Q: What are the two sequences?

A: The target is a bacterial peroxiredoxin: MNNKLGILVSSDRHIDHLIGITKAAYRAGKKVTIFLTNRAVLLTKNKKFTELEGLCHISLCSLCMESFKVDKPVPIVNEKDFGTQMRNVVIMKECDRYIVL

Q: And the starting binder is this nanobody: QLQLQESGPGLVKPSETLSLTCTVSGGSVRESGQNWGWIRQPPGKGLEWIGHILKSFSPFYNPSLENRVTISVDTSKNQFSLKLSSVTAADTAVYYCARLTPDDQGELVPDYRGQGTLVTVSS

Folding the sequences together gives this model.
Amino acid sequence: MNNKLGILVSSDRHIDHLIGITKAAYRAGKKVTIFLTNRAVLLTKNKKFTELEGLCHISLCSLCMESFKVDKPVPIVNEKDFGTQMRNVVIMKECDRYIVL
Amino acid sequence: QLQLQESGPGLVKPSETLSLTCTVSGGSVRESGQNWGWIRQPPGKGLEWIGHILKSFSPFYNPSLENRVTISVDTSKNQFSLKLSSVTAADTAVYYCARLTPDDQGELVPDYRGQGTLVTVSS
């Protein structure tokens, strides 16, 4: 019931915090979904980004990718999970809890 | 291409330990970010998650089984294994090894699975 955690990320400054929270949530058996918007799409190019693999589901804003010139392919994120802000809002409403970074 | 193959005895006596090995080919159990796990299907029933392991983490086990289950990895043989102790007839099932990945809801689901092996618990 209290099992799904959403994490909205809008900055490229918090990769260590994002990883730490995600690992802790995974250890606690939480189902973690991360949404990357704004500058956070740059995190897909951070070498630490791959530490998230297997721990969570990740989706991101397509327009933000274009705006910040982040090219595909990106690690971890499936083609189907490139979306809009409206998709991110819908997914966040389905989570039991969410946090903003 | 990634392939998973279960191996082990198909018949186990009650109270003994069920022991299965999954051999991975076309990929590596050492690959970071990959969840390796076991699921089973008792006759006429749905799939039941047994447990899984991610490199550098302690294994996760189904709470109903956790007192009896051990999952381990042998990176030198590119294998992972299942031990289920104190078996009863209720543990008769087709056992599958799998690679698991988070879906849209963060739930781990198999994206690659072995053919399955029937294990019968019988006196």

Where does it sit?

A: Its three binding loops cover a patch of target helix, loop and strand. In CDR1, Gly33, Gln34 and Asn35 form hydrogen bonds that involve target Glu53, Gly54 and Tyr26. In CDR2, His52, Leu54, Phe57 and Phe60 gather around that same tyrosine. CDR3 runs past target Cys56 and His57 and reaches Lys4, Lys31 and Glu94. Numbering is sequential along each chain and follows no antibody scheme. The structures are modeled, so every effect on binding is a prediction rather than a measurement.

Q: What happens when the binder takes p.Phe60Leu and p.Asp104Gln together?

A: The variant ranks far worse than the starting design, which remains the current lead. Binder Phe60 originally rests against target Tyr26 and Arg27, and binder Asp104 against target His57. With both replaced, the nanobody cannot be placed reliably, so there are no new contacts to explain the drop or assign it to either edit.

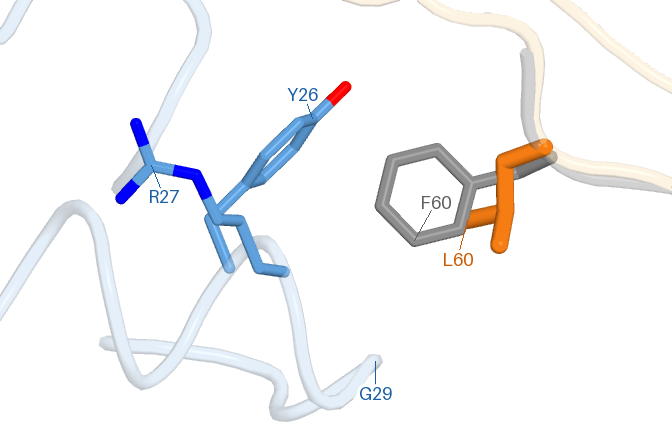
The p.Phe60Leu edit overlaid on the earlier pose, with the old side chain gray, the new one orange, and target Tyr26, Arg27 and Gly29 blue. These views use one predicted model apiece and draw its polar contacts as dashes; the text counts only contacts that most of the models share.

Q: How about p.Ser56Gly in CDR2?

A: It ranks better and becomes the current lead. Neither serine nor glycine holds a steady contact with the target here. Elsewhere, binder Phe60 gains contact with target Gly29, while binder Gly33 loses its backbone hydrogen bond to target Gly54. Glycine allows backbone angles that serine disfavors, so it may help CDR2 settle against the target.

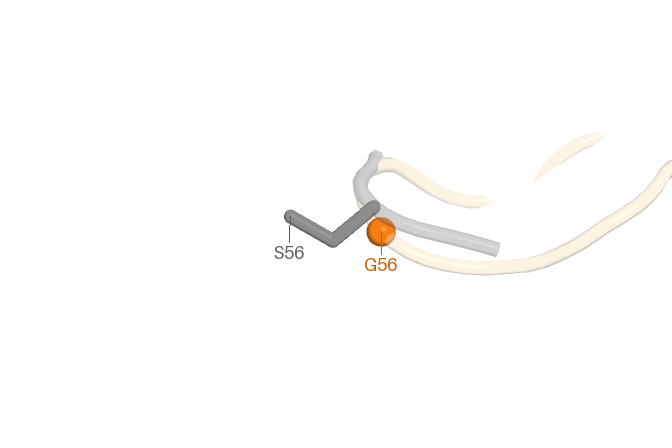
The p.Ser56Gly edit, with no target residue near enough to show.

Q: What do p.Gly33Leu and p.Asn35Tyr do in CDR1?

A: Together they are predicted to be very harmful. In the current lead, Gly33 only grazes target Glu53 and Gly54, while Asn35 hydrogen-bonds to target Tyr26 and the backbone of Gly54. The variant has no dependable binding arrangement. Larger side chains could crowd this polar spot, though their separate effects are unknown.

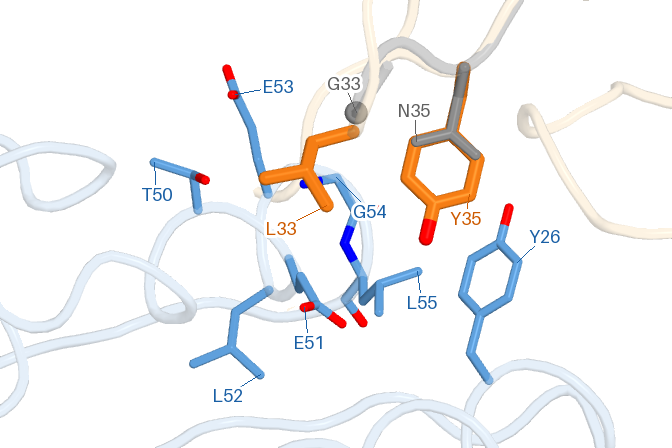
The p.Gly33Leu and p.Asn35Tyr edits overlaid on the earlier pose, near target Tyr26, Glu53 and Gly54.

Q: And p.Gly33His alone?

A: That ranks worse. Where glycine makes only glancing contact, histidine lies against target Glu51 and Glu53 and hydrogen-bonds to the Glu53 backbone. However, neighboring binder Gln34 loses its own hydrogen bond to Glu53. The added contacts may come at the cost of disturbing the loop.

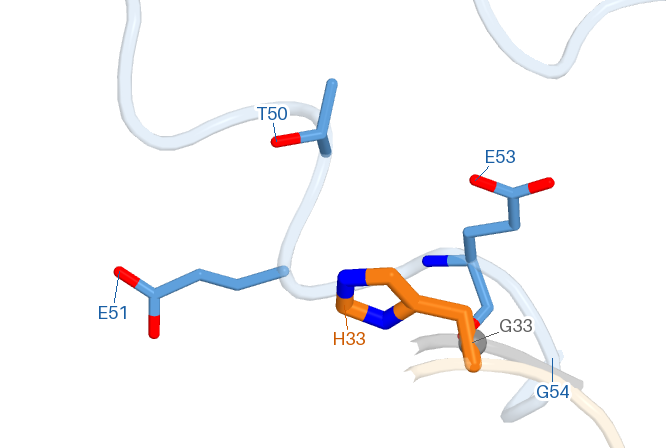
The p.Gly33His edit beside target Thr50, Glu51, Glu53 and Gly54.

Q: In CDR3, how does p.Gln105Tyr fare?

A: It is predicted to be harmless, ranking about the same, and is not carried forward. Glutamine hydrogen-bonds to target Lys4 and Glu94, whereas tyrosine simply leans on Glu94. Binder Asp104 also trades its packing against target His57 for backbone hydrogen bonds to target Thr33 and His57 and a salt bridge with target Lys80. The gains and losses plausibly cancel.

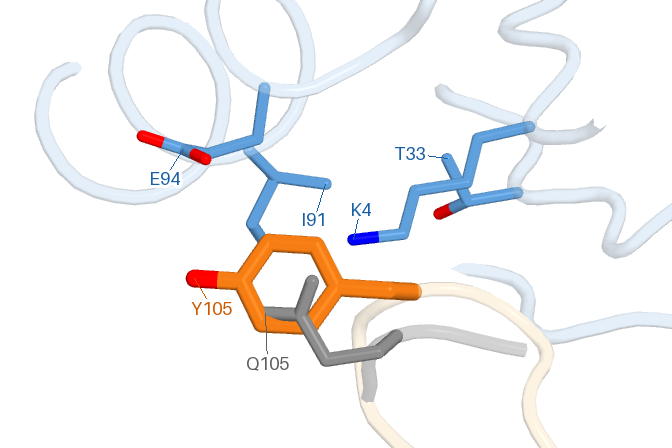
The p.Gln105Tyr edit among target Lys4, Thr33, Ile91 and Glu94.

Q: What is the effect of p.Phe57Asp?

A: This variant ranks far worse. The binder's phenylalanine ring nestles among target Lys23, Tyr26, Arg27 and Leu55, and with aspartate no convincing complex emerges. A negative charge might seem suited to lysine and arginine, but their long hydrocarbon stems also offer nonpolar surface. A short, charged side chain probably cannot cover it.

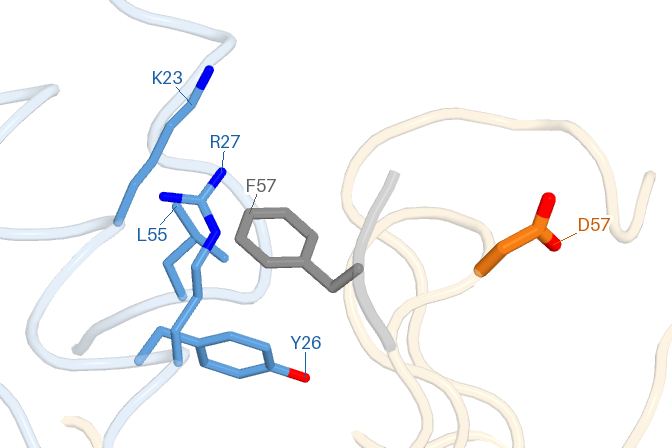
The p.Phe57Asp edit overlaid on the earlier pose, with target Lys23, Tyr26, Arg27 and Leu55.

Q: What about p.Asp104Ser combined with p.Gly106Glu?

A: The pair is predicted to be strongly harmful. Beforehand, binder Asp104 sits against target His57, and binder Gly106 skims target Lys31, Val32 and His57. Afterward, the nanobody's position is uncertain. Glutamate may not fit where glycine passes the target's strands, but the serine could also contribute.

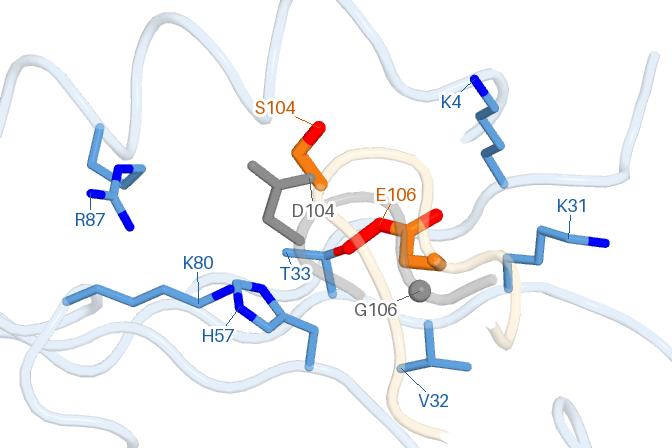
The p.Asp104Ser and p.Gly106Glu edits, with target residues including Lys31, Val32, Thr33 and His57.

Q: How does p.Asp103Leu compare with the current lead?

A: It ranks far worse. Binder Asp103 has only slight contact with target His57, yet the leucine variant finds no reliable placement. So small a contact does not explain so large a drop.

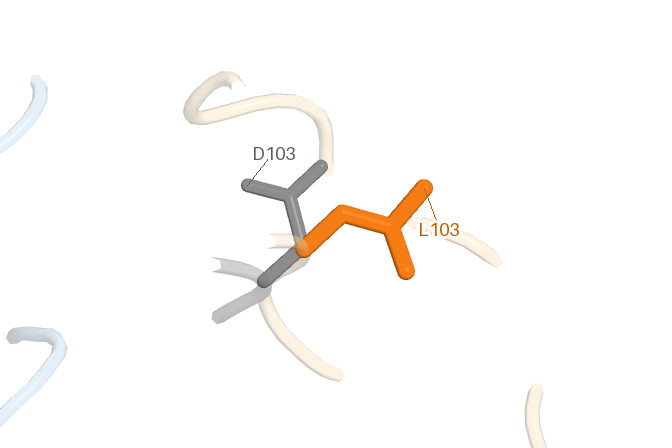
The p.Asp103Leu edit overlaid on the earlier pose, with no target residue near enough to show.

Q: And p.Asp103Ser at the same position?

A: Serine also ranks far worse. Its backbone hydrogen-bonds to target His57, and binder Gly33 and Asp104 gain backbone hydrogen bonds to target Gly54 and Thr33, respectively. Against that, binder Phe60 loses touch with target Gly29, and binder Glu31 comes close to the like-charged target Glu53. Since both a nonpolar and a small polar replacement fare badly, aspartate may help maintain the shape of CDR3.

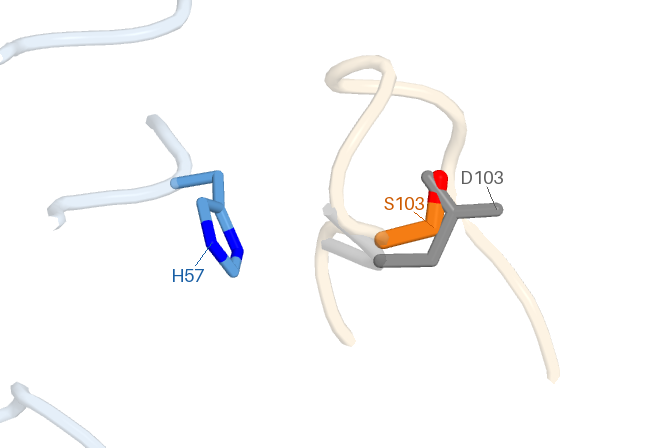
The p.Asp103Ser edit beside target His57.

Q: Back in CDR1, what comes of p.Gly33His with p.Asn35Phe?

A: A far worse ranking. No trustworthy interface replaces the light contact of binder Gly33 or the hydrogen bonds from binder Asn35 to target Tyr26 and Gly54. A phenylalanine side chain cannot make those bonds. Because p.Gly33His alone costs less, the edit at position 35 probably adds to the harm.

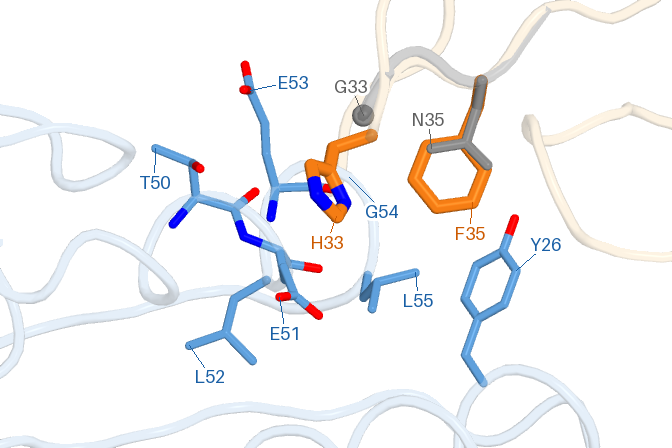
The p.Gly33His and p.Asn35Phe edits overlaid on the earlier pose, near target Tyr26, Glu51, Glu53 and Gly54.

Q: What does p.Glu31Arg do?

A: It is predicted to be helpful, and it joins p.Ser56Gly in the current lead. Binder Glu31 has no consistent target contact, but arginine forms a salt bridge with target Glu53. Reversing the charge likely turns a possible repulsion into an attraction, with a side chain long enough to reach the target loop.

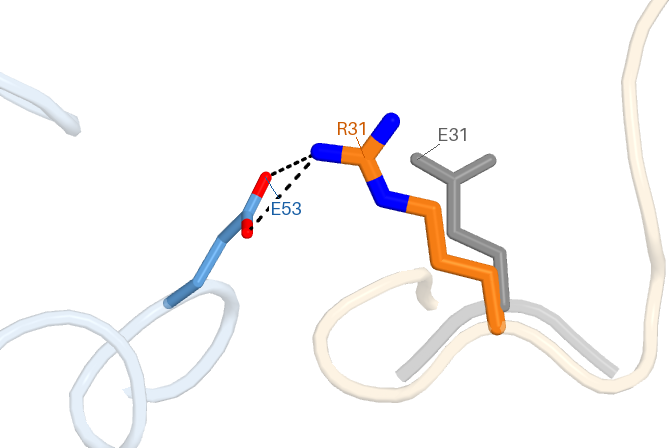
The p.Glu31Arg edit beside target Glu53.

Q: How does p.Asn35Leu do on its own?

A: It ranks far worse than the new current lead. Leucine is close to asparagine in size but lacks the amide that can hydrogen-bond to target Tyr26 and the Gly54 backbone, and the variant has no well-defined place on the target. This suggests that polarity matters here, consistent with the tyrosine and phenylalanine variants.

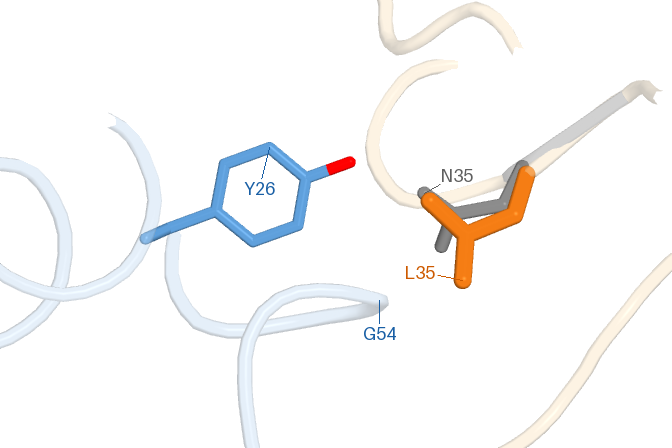
The p.Asn35Leu edit overlaid on the earlier pose, with target Tyr26 and Gly54.

Q: What about p.Leu54Trp in CDR2?

A: That edit is predicted to be very harmful. Binder Leu54 fits against target Tyr26, while the tryptophan variant cannot be positioned with confidence. Both side chains are hydrophobic, so the likely problem is the bulk of the rigid double ring.

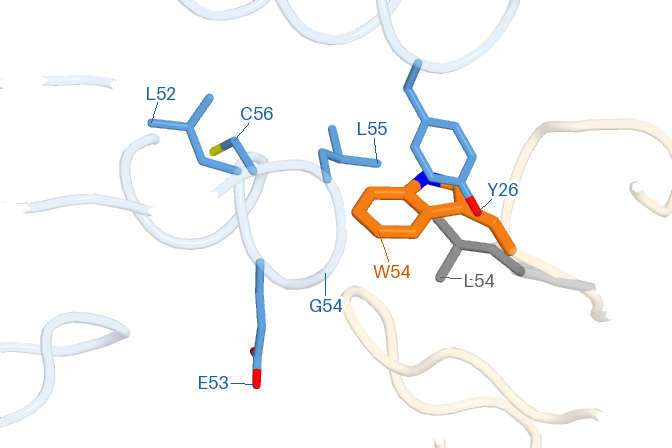
The p.Leu54Trp edit overlaid on the earlier pose, with target residues including Tyr26, Gly54 and Leu55.

Q: And p.Pro102Lys in CDR3?

A: The variant ranks far worse. Proline lies against target Gly54, Cys56 and His57, and with lysine the binding arrangement is unresolved. Proline probably supplies both a compact contact surface and a stiff backbone, neither of which a flexible, charged lysine offers.

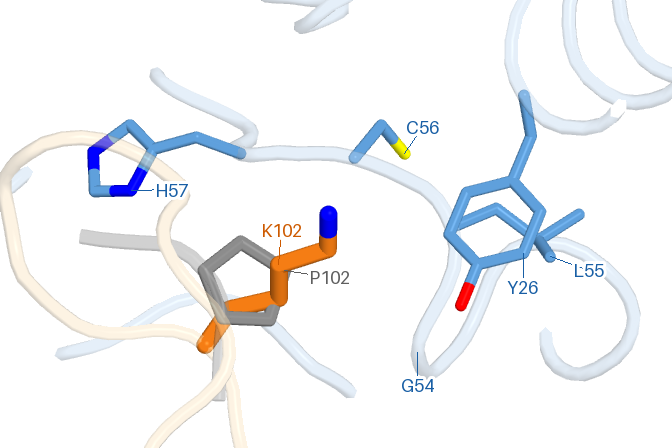
The p.Pro102Lys edit near target Tyr26, Gly54, Leu55, Cys56 and His57.

Q: How do p.Phe57Leu and p.Asp104Tyr fare together?

A: They rank far worse. Binder Leu57 keeps contact with target Tyr26 and Arg27 but loses Lys23 and Leu55. Binder Tyr104 still rests on target His57 and adds a backbone hydrogen bond to target Thr33. Meanwhile, binder Phe60 parts from target Gly29, and binder Gln105 loses its hydrogen bond to target Lys4. Reduced coverage at position 57 would fit the aspartate result there, but neither edit is tested alone.

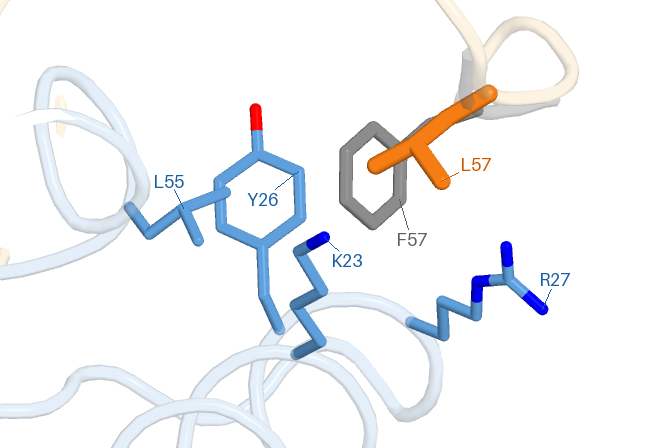
The p.Phe57Leu edit among target Lys23, Tyr26, Arg27 and Leu55.

Q: What happens with p.Phe60Leu and p.Asp104Gln on the current lead?

A: Here the pair ranks better and is carried forward. Binder Leu60 keeps contact with target Tyr26 but gives up Arg27 and Gly29. Binder Gln104 stays against target His57, hydrogen-bonds to target Asp81 and makes a backbone hydrogen bond to target Arg87, while binder Gln105 loses its bond to target Lys4. A longer, neutral amide may suit Asp81 better than another acid does, although neither edit can take the credit alone. The same pair ranks far worse on the starting design, so its effect appears to depend on p.Ser56Gly, p.Glu31Arg or both.

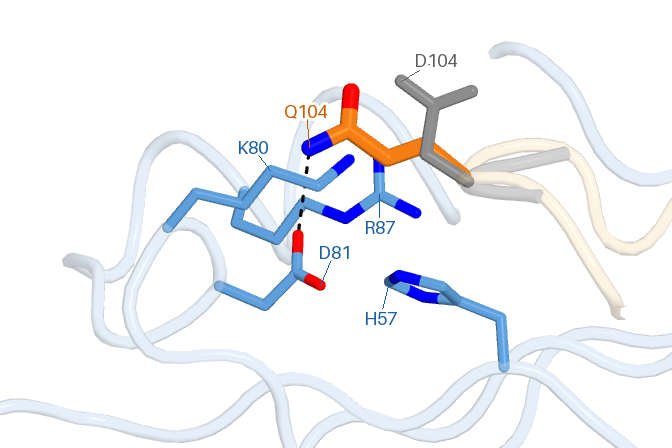
The p.Asp104Gln edit among target His57, Lys80, Asp81 and Arg87.

Q: Which variant ranks best overall?

A: The one carrying p.Glu31Arg, p.Ser56Gly, p.Phe60Leu and p.Asp104Gln. It ranks far better than the start, and its interface is predicted with confidence.

Its sequence is: QLQLQESGPGLVKPSETLSLTCTVSGGSVRRSGQNWGWIRQPPGKGLEWIGHILKGFSPLYNPSLENRVTISVDTSKNQFSLKLSSVTAADTAVYYCARLTPDQQGELVPDYRGQGTLVTVSS

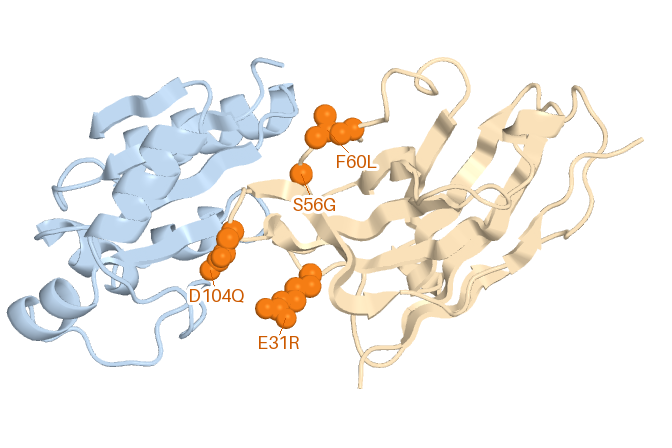
The whole final complex, with the target pale blue, the binder pale orange, and side chains that differ from the start as orange spheres.

Q: So what does this target want from a binder?

A: The predictions favor a close fit around target Tyr26, with hydrogen bonds from binder Asn35 and His52, a moderately sized hydrophobic residue at 54, and an aromatic ring at 57. Near target Glu53, they favor a positive charge at binder position 31 alongside the hydrogen bond from Gln34. Glycine is preferred at binder positions 33 and 56, despite making little or no contact.

In CDR3, the favored design keeps Pro102 against the target loop, retains Asp103 and Gly106, and pairs Glu107 with target Lys31. Binder position 105 tolerates tyrosine, while Gln104 with Leu60 is favored only in the variant that also has Arg31 and Gly56.

The predictions argue against removing the binder's amide at 35, adding bulk at 33 or 54, putting an acid at 57, or replacing Pro102 or Asp103. Added contacts alone do not ensure a better ranking, and the same edits can rank very differently in different backgrounds.